# Reading an antibody interface with ThiS

The starting design is an antibody Fv against ThiS, a bacterial sulfur carrier protein. Its heavy chain sits along a target helix, and both chains meet the loop that follows.

Target sequence: MRIFVNGKEQTFAKGITVSGLLELLNIKLHGIAVELNLEIVPKSRYAETVLRDSDKIEIVQMVGGG

Starting design: VH: QVQLQESGPGLVKPSQTLSLTCSFSGFSLSTVGLGVGWIRQPSGKGLEWLAHINSYDIKLYNPSLKSRLTISKDTSKNQVSLKITSVTAADTAVYFCARFVHDLFAFDSWGQGTLVTVSS VL: DIQMTQSTSSLSASVGDRVTITCRASQSINGELNWYQQKPGKAVKLLIYWADSLASGVPSRFSGSGSGTDYTLTISSLQQEDFATYFCQQSYDDSLTFGQGTKLEIK

The predicted pose of the binder on its target:
């Protein structure tokens, strides 16, 4: 299954969720926002949001001041 | 109930390989977002993270020890193993295994620890 | 590696006291810091993650705060069961380093 992650095509197992993708890429949930096909995915929905072939996911790191 | 238990040799001679096993219950490494890792504590000293492994078999190692560490899992047996090669007296410690939770980026459930002594 | 410094290795307090334990990172860690409690004969317990988020089952008298390099764990009214050693851990980079611990003892 092919997914575009921050504009870059990558291949993942069929049935992976947003949570699964973040874990596989070792991306921490702290300070991030996720957009799937131009719609924001709230953190409460990461575990149930299944990715499909050719989905476009944008993962934005919200860097705050220390 | 999440429970983890360490099993190790107790005593290991210098230059040998230390092998540790974590047996756990109350969760599975087939569950996305969960992992198991190893932390050690020399007597009277602080904690040192060693490694953890997740449901996708992604392995993370302490960079200062990476060349000596191998972590692996057997999901069907609910077991995670750690090997540390070429041990010295500096590897004498209590070794803990603990559940890693990716959404917290923290170890939320720990075993009681097992003492490993490296001595001639 | 990011070094974590707990400047106080041991402190004494009485039941009912407000206690603050500090932790300093060698560089900014953007609030990516955990607190753990260790007691003899008991499993280590996660108290706080992401600097200020209370872990499940942890009493509300525990709180975390801080940003950048400076972080604190506060116990608002110390209970008998809170005498333990407390460790901070940064979760910002791949070294996942712990502070050396602060032992909280009965006065």
């Amino acid at each position: 299954m092919r997914i575009f992650v921050n504009g870059k095509e990558q291949t993942f197992a069929k049935g992976i969720t947003v949570s699964g993708l973040l874990e596989l890429l070792n991306i921490k949930l702290h300070g991030i926002a996720v957009e799937l096909n131009l719609e924001i995915v709230p953190k409460s929905r990461y575990a149930e949001t299944v990715l499909r072939d050719s989905d476009k996911i944008e993962i934005v790191q919200m860097v705050g001041g220390g | 109930q999440v429970q983890l238990q360490e099993s190790g040799p107790g005593l290991v001679k210098p230059s040998q390989t230390l092998s540790l096993t974590c047996s756990f219950s109350g969760f599975s490494l087939s569950t996305v977002g969960l992992g198991v890792g190893w932390i050690r504590q020399p007597s009277g000293k602080g904690l040192e993270w060693l490694a953890h492994i997740n449901s996708y078999d992604i392995k993370l190692y302490n960079p200062s020890l990476k060349s000596r560490l191998t972590i692996s899992k057997d999901t069907s047996k609910n077991q995670v193993s750690l090997k540390i090669t070429s041990v010295t007296a500096a590897d004498t410690a209590v070794y803990f295994c603990a559940r890693f939770v990716h959404d917290l980026f923290a170890f939320d459930s720990w075993g009681q620890g097992t003492l490993v002594t490296v001595s001639s | 590696d990011i070094q974590m410094t707990q400047s106080t290795s041991s402190l004494s307090a009485s039941v009912g006291d407000r206690v603050t334990i500090t932790c300093r990172a060698s560089q900014s860690i953007n609030g990516e810091l955990n607190w753990y409690q260790q007691k003899p004969g008991k499993a280590v317990k996660l108290l706080i993650y992401w600097a200020d988020s209370l872990a499940s089952g942890v009493p509300s008298r525990f709180s975390g705060s801080g940003s950048g390099t400076d972080y604190t764990l506060t116990i608002s009214s110390l209970q008998q069961e809170d005498f333990a050693t407390y460790f901070c851990q940064q979760s910002y980079d791949d070294s996942l380093t712990f502070g050396q611990g602060t032992k909280l003892e009965i006065k």

Numbering is sequential along each chain, without an antibody numbering scheme. Binder residues are marked heavy or light. CDR-H1 and CDR-H2 gather around target Glu23 in the helix, while CDR-H3 and the light chain flank target Lys28 in the loop. All structures and binding effects described here come from computation, not measurement.

Each variant is built on and compared with the reference, the best design so far, beginning with the starting design.

## 1. Light Ser91→Glu

What does an acid at this CDR-L3 position do? The substitution is predicted to be tolerated, and the reference stays. Both residues make a backbone hydrogen bond to target Lys28, which probably depends little on the side chain.

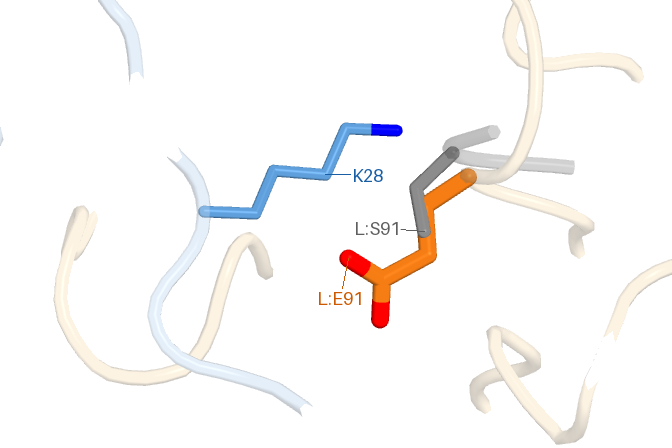
Light Ser91→Glu beside target Lys28, with the old side chain gray, the new one orange and the target blue. The close-ups each come from a single predicted structure, whose polar contacts are dashed; the text counts only contacts that most of the models share.

## 2. Heavy Asn54→Arg

How does arginine fare here in CDR-H2? The variant is predicted to bind more weakly. Asparagine rests against target Glu23, whereas arginine cannot be placed reliably. Its charge complements glutamate, but its length may not suit the space.

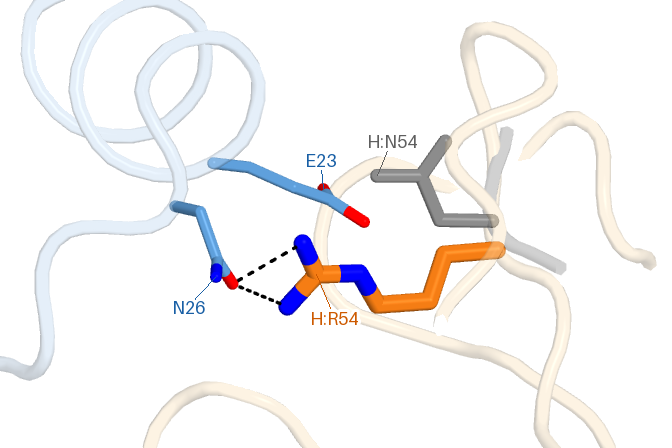
Heavy Asn54→Arg with target Glu23 and Asn26.

## 3. Heavy His102→Leu

What follows when leucine replaces this CDR-H3 histidine? The substitution is predicted to be damaging. Histidine lies against target Glu23 and Asn26 and hydrogen-bonds to the backbone of target Ile27. Leucine's placement is uncertain, but its side chain cannot form that bond, a likely cost.

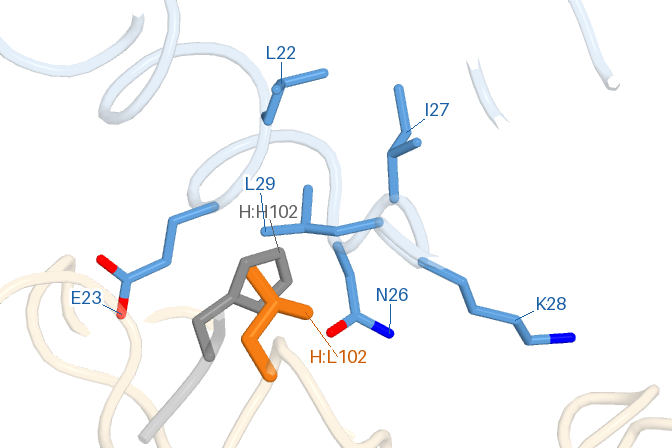
Heavy His102→Leu among target residues including Glu23, Asn26 and Ile27.

## 4. Light Trp50→Tyr

Does a smaller aromatic ring in CDR-L2 matter? Predicted binding is about the same, so the reference holds. Tryptophan touches target Lys28 and His30, while tyrosine keeps only His30. The larger ring appears dispensable.

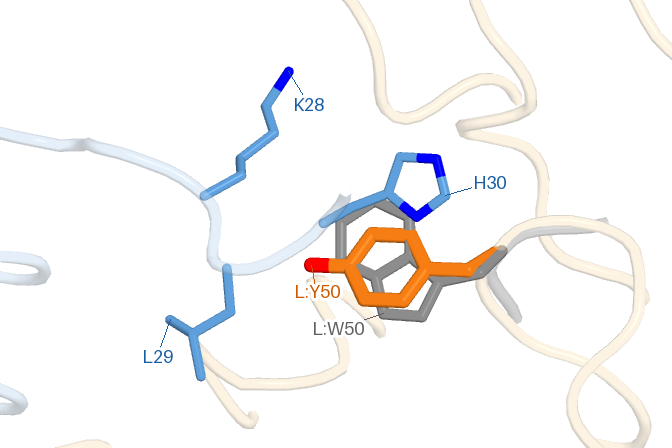
Light Trp50→Tyr with target Lys28, Leu29 and His30.

## 5. Heavy Leu60→Phe

What happens when this CDR-H2 side chain becomes aromatic? The variant is predicted to bind far more tightly and becomes the reference. Leucine only grazes target Asn26, whereas phenylalanine settles against it. The broad, flat ring plausibly covers surface that leucine leaves open.

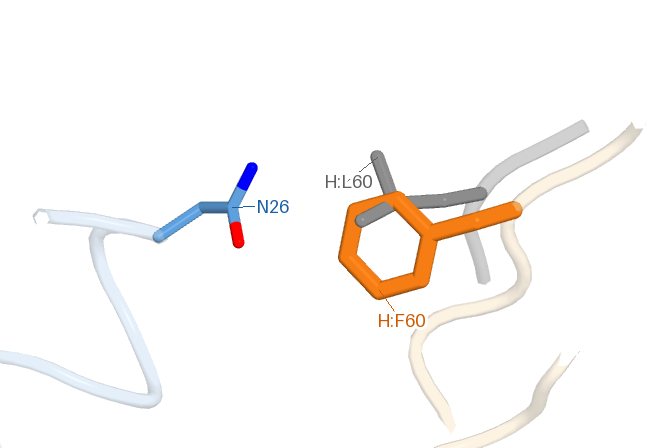
Heavy Leu60→Phe beside target Asn26.

## 6. Heavy Leu34→Val

How does CDR-H1 respond to a shorter side chain? Valine is predicted to be damaging and is not kept. Both residues scarcely reach target Glu23, so direct contacts do not explain the difference.

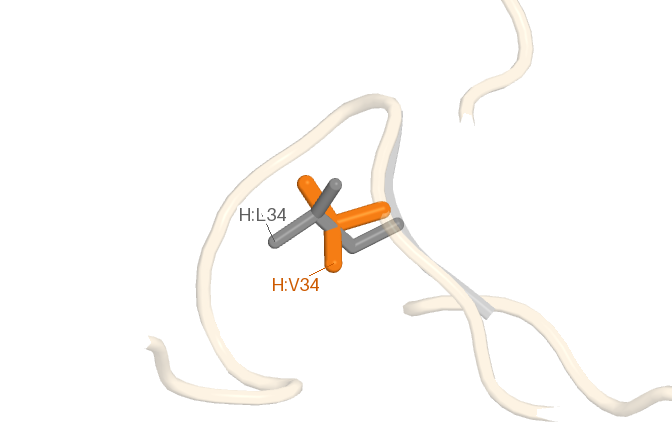
Heavy Leu34→Val, with no target residue near enough to show.

## 7. Heavy Leu34→Met

And methionine at the same position? This substitution is predicted to be advantageous and joins the reference. Contact with target Glu23 remains marginal, but nearby heavy Val32 now meets target Gly20. A flexible, unbranched side chain may let the loop settle against the helix in a way that leucine and valine do not.

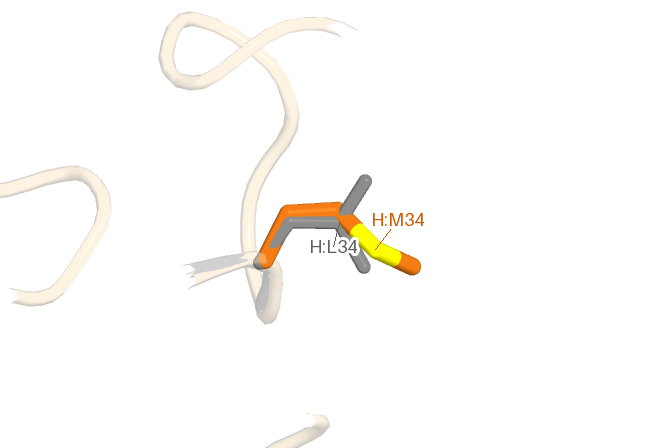
Heavy Leu34→Met, with no target residue in drawing range.

## 8. Heavy His102→Leu + light Trp50→Leu

What comes of placing leucine in both CDR-H3 and CDR-L2? The pair is predicted to be severely damaging. In the reference, heavy His102 touches target Leu22, Glu23 and Asn26 and bonds to the backbones of Leu22 and Ile27. Light Trp50 lies against target Leu29 and His30.

Neither leucine has a dependable modelled position. Variant 3 suggests that losing histidine contributes, but the light substitution's share is unknown.

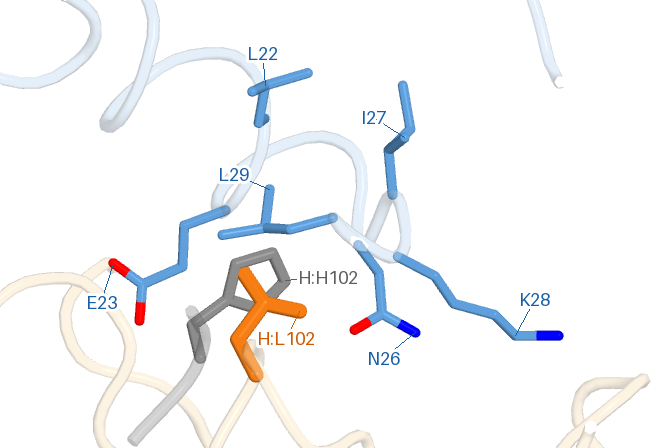
Heavy His102→Leu with target residues including Leu22, Glu23, Asn26 and Ile27.

## 9. Heavy Phe105→Tyr + light Trp50→Asn

How do more polar residues fare in those same two loops? The variant is predicted to bind more tightly, and both substitutions carry forward. Tyrosine preserves phenylalanine's contact with target Lys28 and adds a hydrogen bond to target Asn26. Light Asn50 keeps the contact with target His30 but gives up Leu29.

The added hydroxyl is a plausible source of the gain, although neither substitution is tested alone and the credit belongs to the pair.

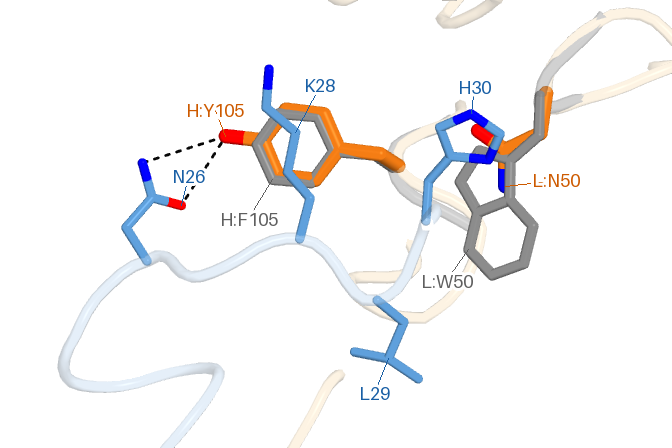
Heavy Phe105→Tyr + light Trp50→Asn with target Asn26, Lys28, Leu29 and His30.

## 10. Heavy Met34→Arg

What does a positive charge do at this CDR-H1 site? It is predicted to be tolerated without gain, so methionine stays. Both side chains only brush target Glu23, and no salt bridge appears. The result fits a preference for long, flexible residues here, regardless of this charge.

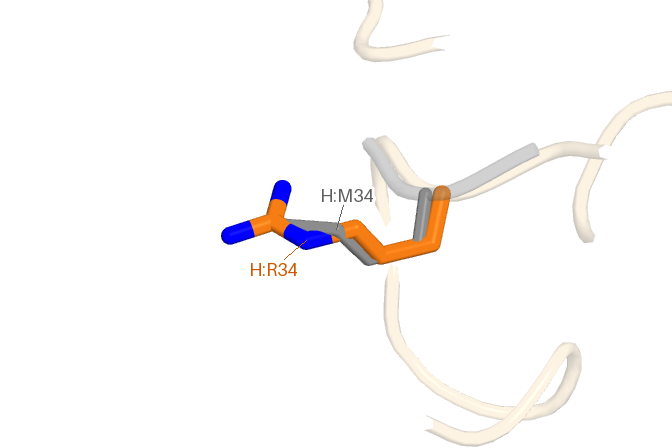
Heavy Met34→Arg, with no target residue close enough to appear.

## 11. Heavy Lys59→Glu

Does reversing a charge in CDR-H2 make a difference? Predicted binding is essentially unchanged, and the reference keeps lysine. Neither residue has a lasting contact with the target, which probably explains the indifference.

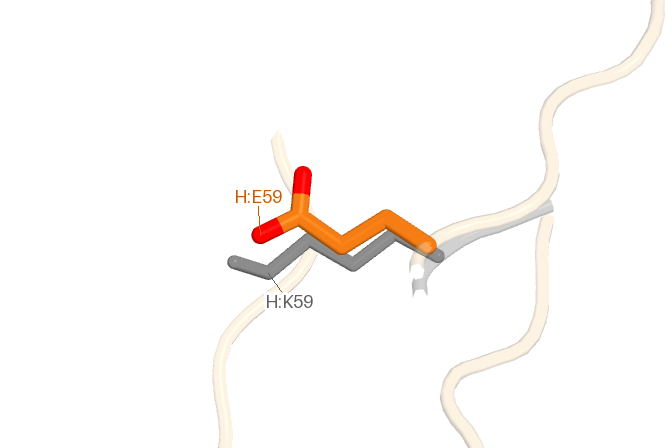
Heavy Lys59→Glu, with no target residue near enough to draw.

## 12. Heavy Tyr105→Asn

What if a small amide replaces this CDR-H3 ring? The variant is predicted to bind far more weakly. Asparagine still touches target Lys28 but loses the hydrogen bond to target Asn26.

Elsewhere, heavy His102 parts from target Asn26, and target Lys28 loses both its salt bridge with light Glu32 and its backbone hydrogen bond with light Ser91. A new bond from light Asp94 to target Asn26 evidently does not compensate. The ring may help organize contacts across both chains.

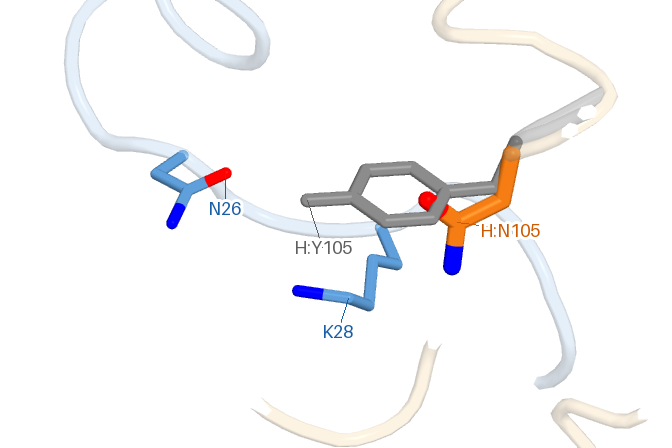
Heavy Tyr105→Asn with target Asn26 and Lys28.

## 13. Heavy Val32→Asn + light Tyr92→Glu

How does an amide in CDR-H1 combine with an acid in CDR-L3? Together they are predicted to be damaging. Valine sits against target Ser19 and Gly20, whereas asparagine merely skims target Thr17, Gly20 and Glu23. Light position 92 retains its backbone hydrogen bond to target Lys28.

Light Glu32 trades its salt bridge with target Lys28 for a hydrogen bond to target His30, and light Asn30 loses its bond to that histidine. Heavy Tyr56 gains one to the backbone of target Gly20. Looser packing and the lost salt bridge may outweigh the gains, but neither substitution can be singled out.

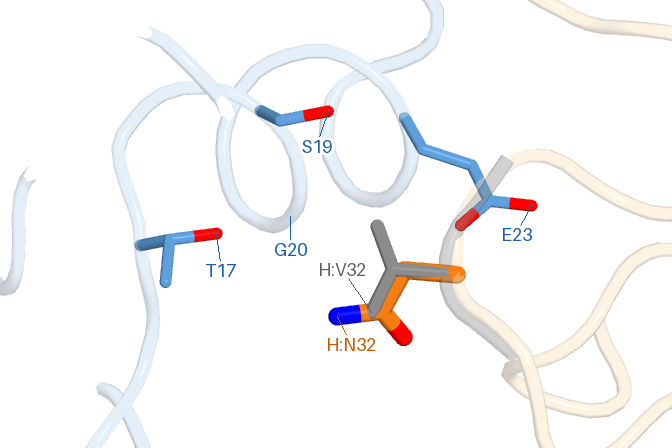
Heavy Val32→Asn with target Thr17, Ser19, Gly20 and Glu23.

## 14. Heavy Tyr105→Leu

What about an aliphatic side chain at this CDR-H3 position? Leucine is predicted to be strongly damaging. Tyrosine bonds to target Asn26 and leans on target Lys28, while leucine's placement is unresolved. Alongside variant 12, this suggests that neither polarity nor hydrophobicity alone replaces the ring's size and shape.

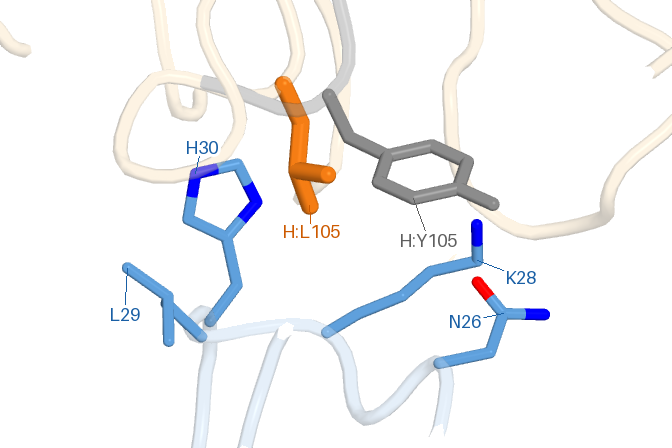
Heavy Tyr105→Leu with target Asn26, Lys28, Leu29 and His30.

## 15. Heavy Val32→Tyr + heavy Tyr56→Asn

What results when CDR-H1 gains a ring and CDR-H2 gives one up? The variant is predicted to bind much more weakly. Heavy position 32 shifts from target Ser19 and Gly20 to Ile16 and Gly20. Heavy Tyr56 spans target Gly20, Glu23 and Leu24, whereas asparagine touches Leu24 and hydrogen-bonds to Glu23.

Reduced coverage by the asparagine or added bulk from the new tyrosine could be responsible; the pair does not separate them.

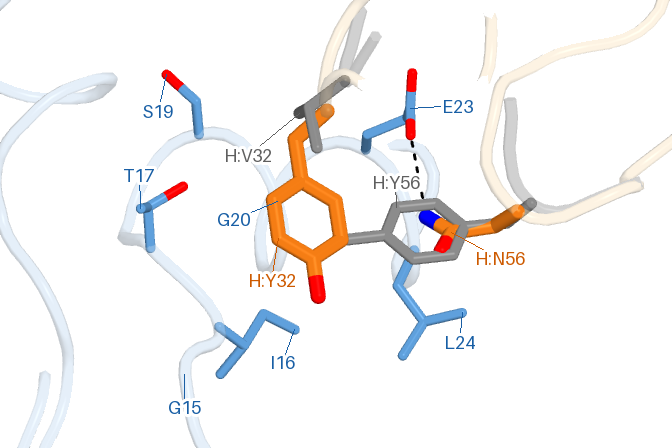
Heavy Val32→Tyr + heavy Tyr56→Asn with target residues including Ile16, Ser19, Gly20, Glu23 and Leu24.

## 16. Heavy Gly33→Leu

What is the effect of adding a side chain here in CDR-H1? It is predicted to be highly damaging. The backbone hydrogen bond to target Glu23 survives, and leucine reaches target Ser19. However, heavy Val32 leaves target Gly20, while light Asn30 and Glu32 lose their contacts with target His30. Glycine probably permits a close fit that added bulk disturbs across the interface.

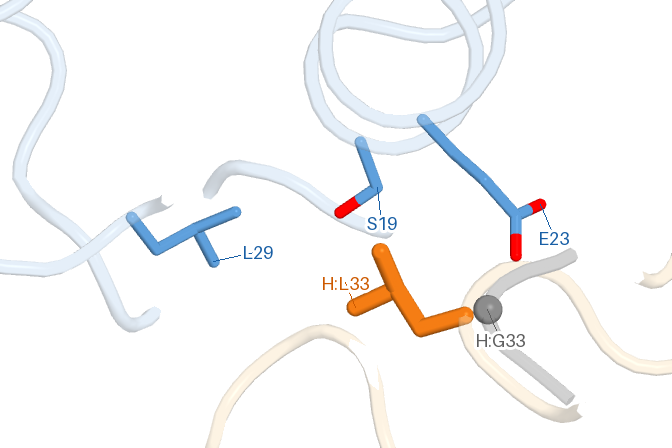
Heavy Gly33→Leu with target Ser19, Glu23 and Leu29.

## 17. Heavy Asp103→Tyr + light Asn30→Thr

How do these CDR-H3 and CDR-L1 substitutions fare together? The variant is predicted to bind more weakly. Aspartate rests on target Leu29, which tyrosine hardly touches despite its size. Threonine preserves the backbone hydrogen bond to target His30. The reduced packing is a possible cause, though neither substitution is isolated.

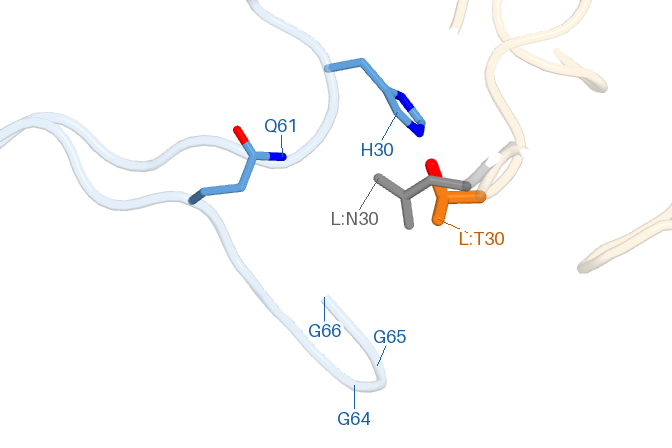
Light Asn30→Thr with target His30, Gln61 and Gly64 to Gly66.

## 18. Light Asn30→Asp

What happens when this CDR-L1 amide becomes an acid? Aspartate is predicted to be tolerated, leaving the reference unchanged. The two residues have similar shapes and make the same backbone hydrogen bond to target His30, so the charge seems to matter little.

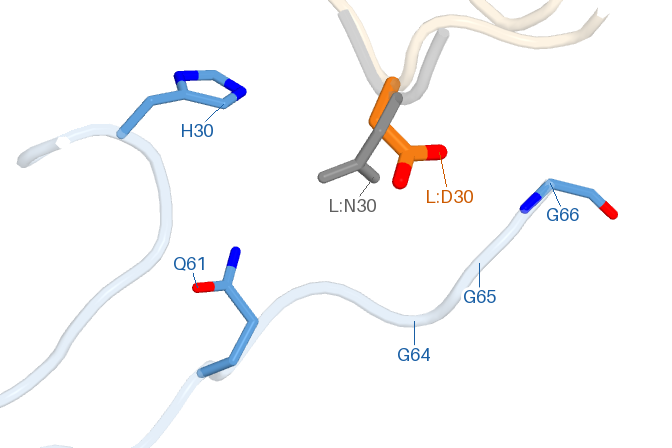
Light Asn30→Asp with target His30, Gln61 and Gly64 to Gly66.

## What the predictions favor

The best design overall is variant 9, carrying heavy Leu34→Met + heavy Leu60→Phe + heavy Phe105→Tyr + light Trp50→Asn. It is predicted to bind far more tightly than the starting design, and its interface is modelled with confidence.

Final design: VH: QVQLQESGPGLVKPSQTLSLTCSFSGFSLSTVGMGVGWIRQPSGKGLEWLAHINSYDIKFYNPSLKSRLTISKDTSKNQVSLKITSVTAADTAVYFCARFVHDLYAFDSWGQGTLVTVSS VL: DIQMTQSTSSLSASVGDRVTITCRASQSINGELNWYQQKPGKAVKLLIYNADSLASGVPSRFSGSGSGTDYTLTISSLQQEDFATYFCQQSYDDSLTFGQGTKLEIK

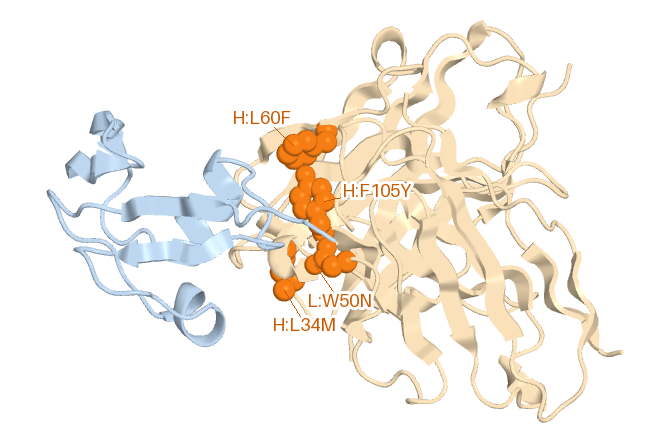
The final complex, with the target pale blue, the binder pale orange and side chains that differ from the start as orange spheres.

Along the target helix, the predictions favor a close fit around Glu23, with glycine at heavy 33 and compact polar residues at heavy 54 and 55. Heavy Val32, Tyr56 and Ile58 supply the surrounding packing. A long, flexible residue at heavy 34 appears to help indirectly.

Along the target loop, they favor aromatic rings at heavy 60 and 105: phenylalanine against target Asn26, and tyrosine reaching both Asn26 and Lys28. Heavy His102 bonds to the target backbone, heavy Asp103 covers target Leu29, and light Glu32 pairs with target Lys28. Light 30, 91 and 92 contribute backbone hydrogen bonds, with acids individually tolerated at the first two, and light 50 does not need tryptophan.

The predictions argue against bulk at heavy 33, valine at heavy 34, arginine at heavy 54, leucine at heavy 102 and removal of the ring at heavy 105.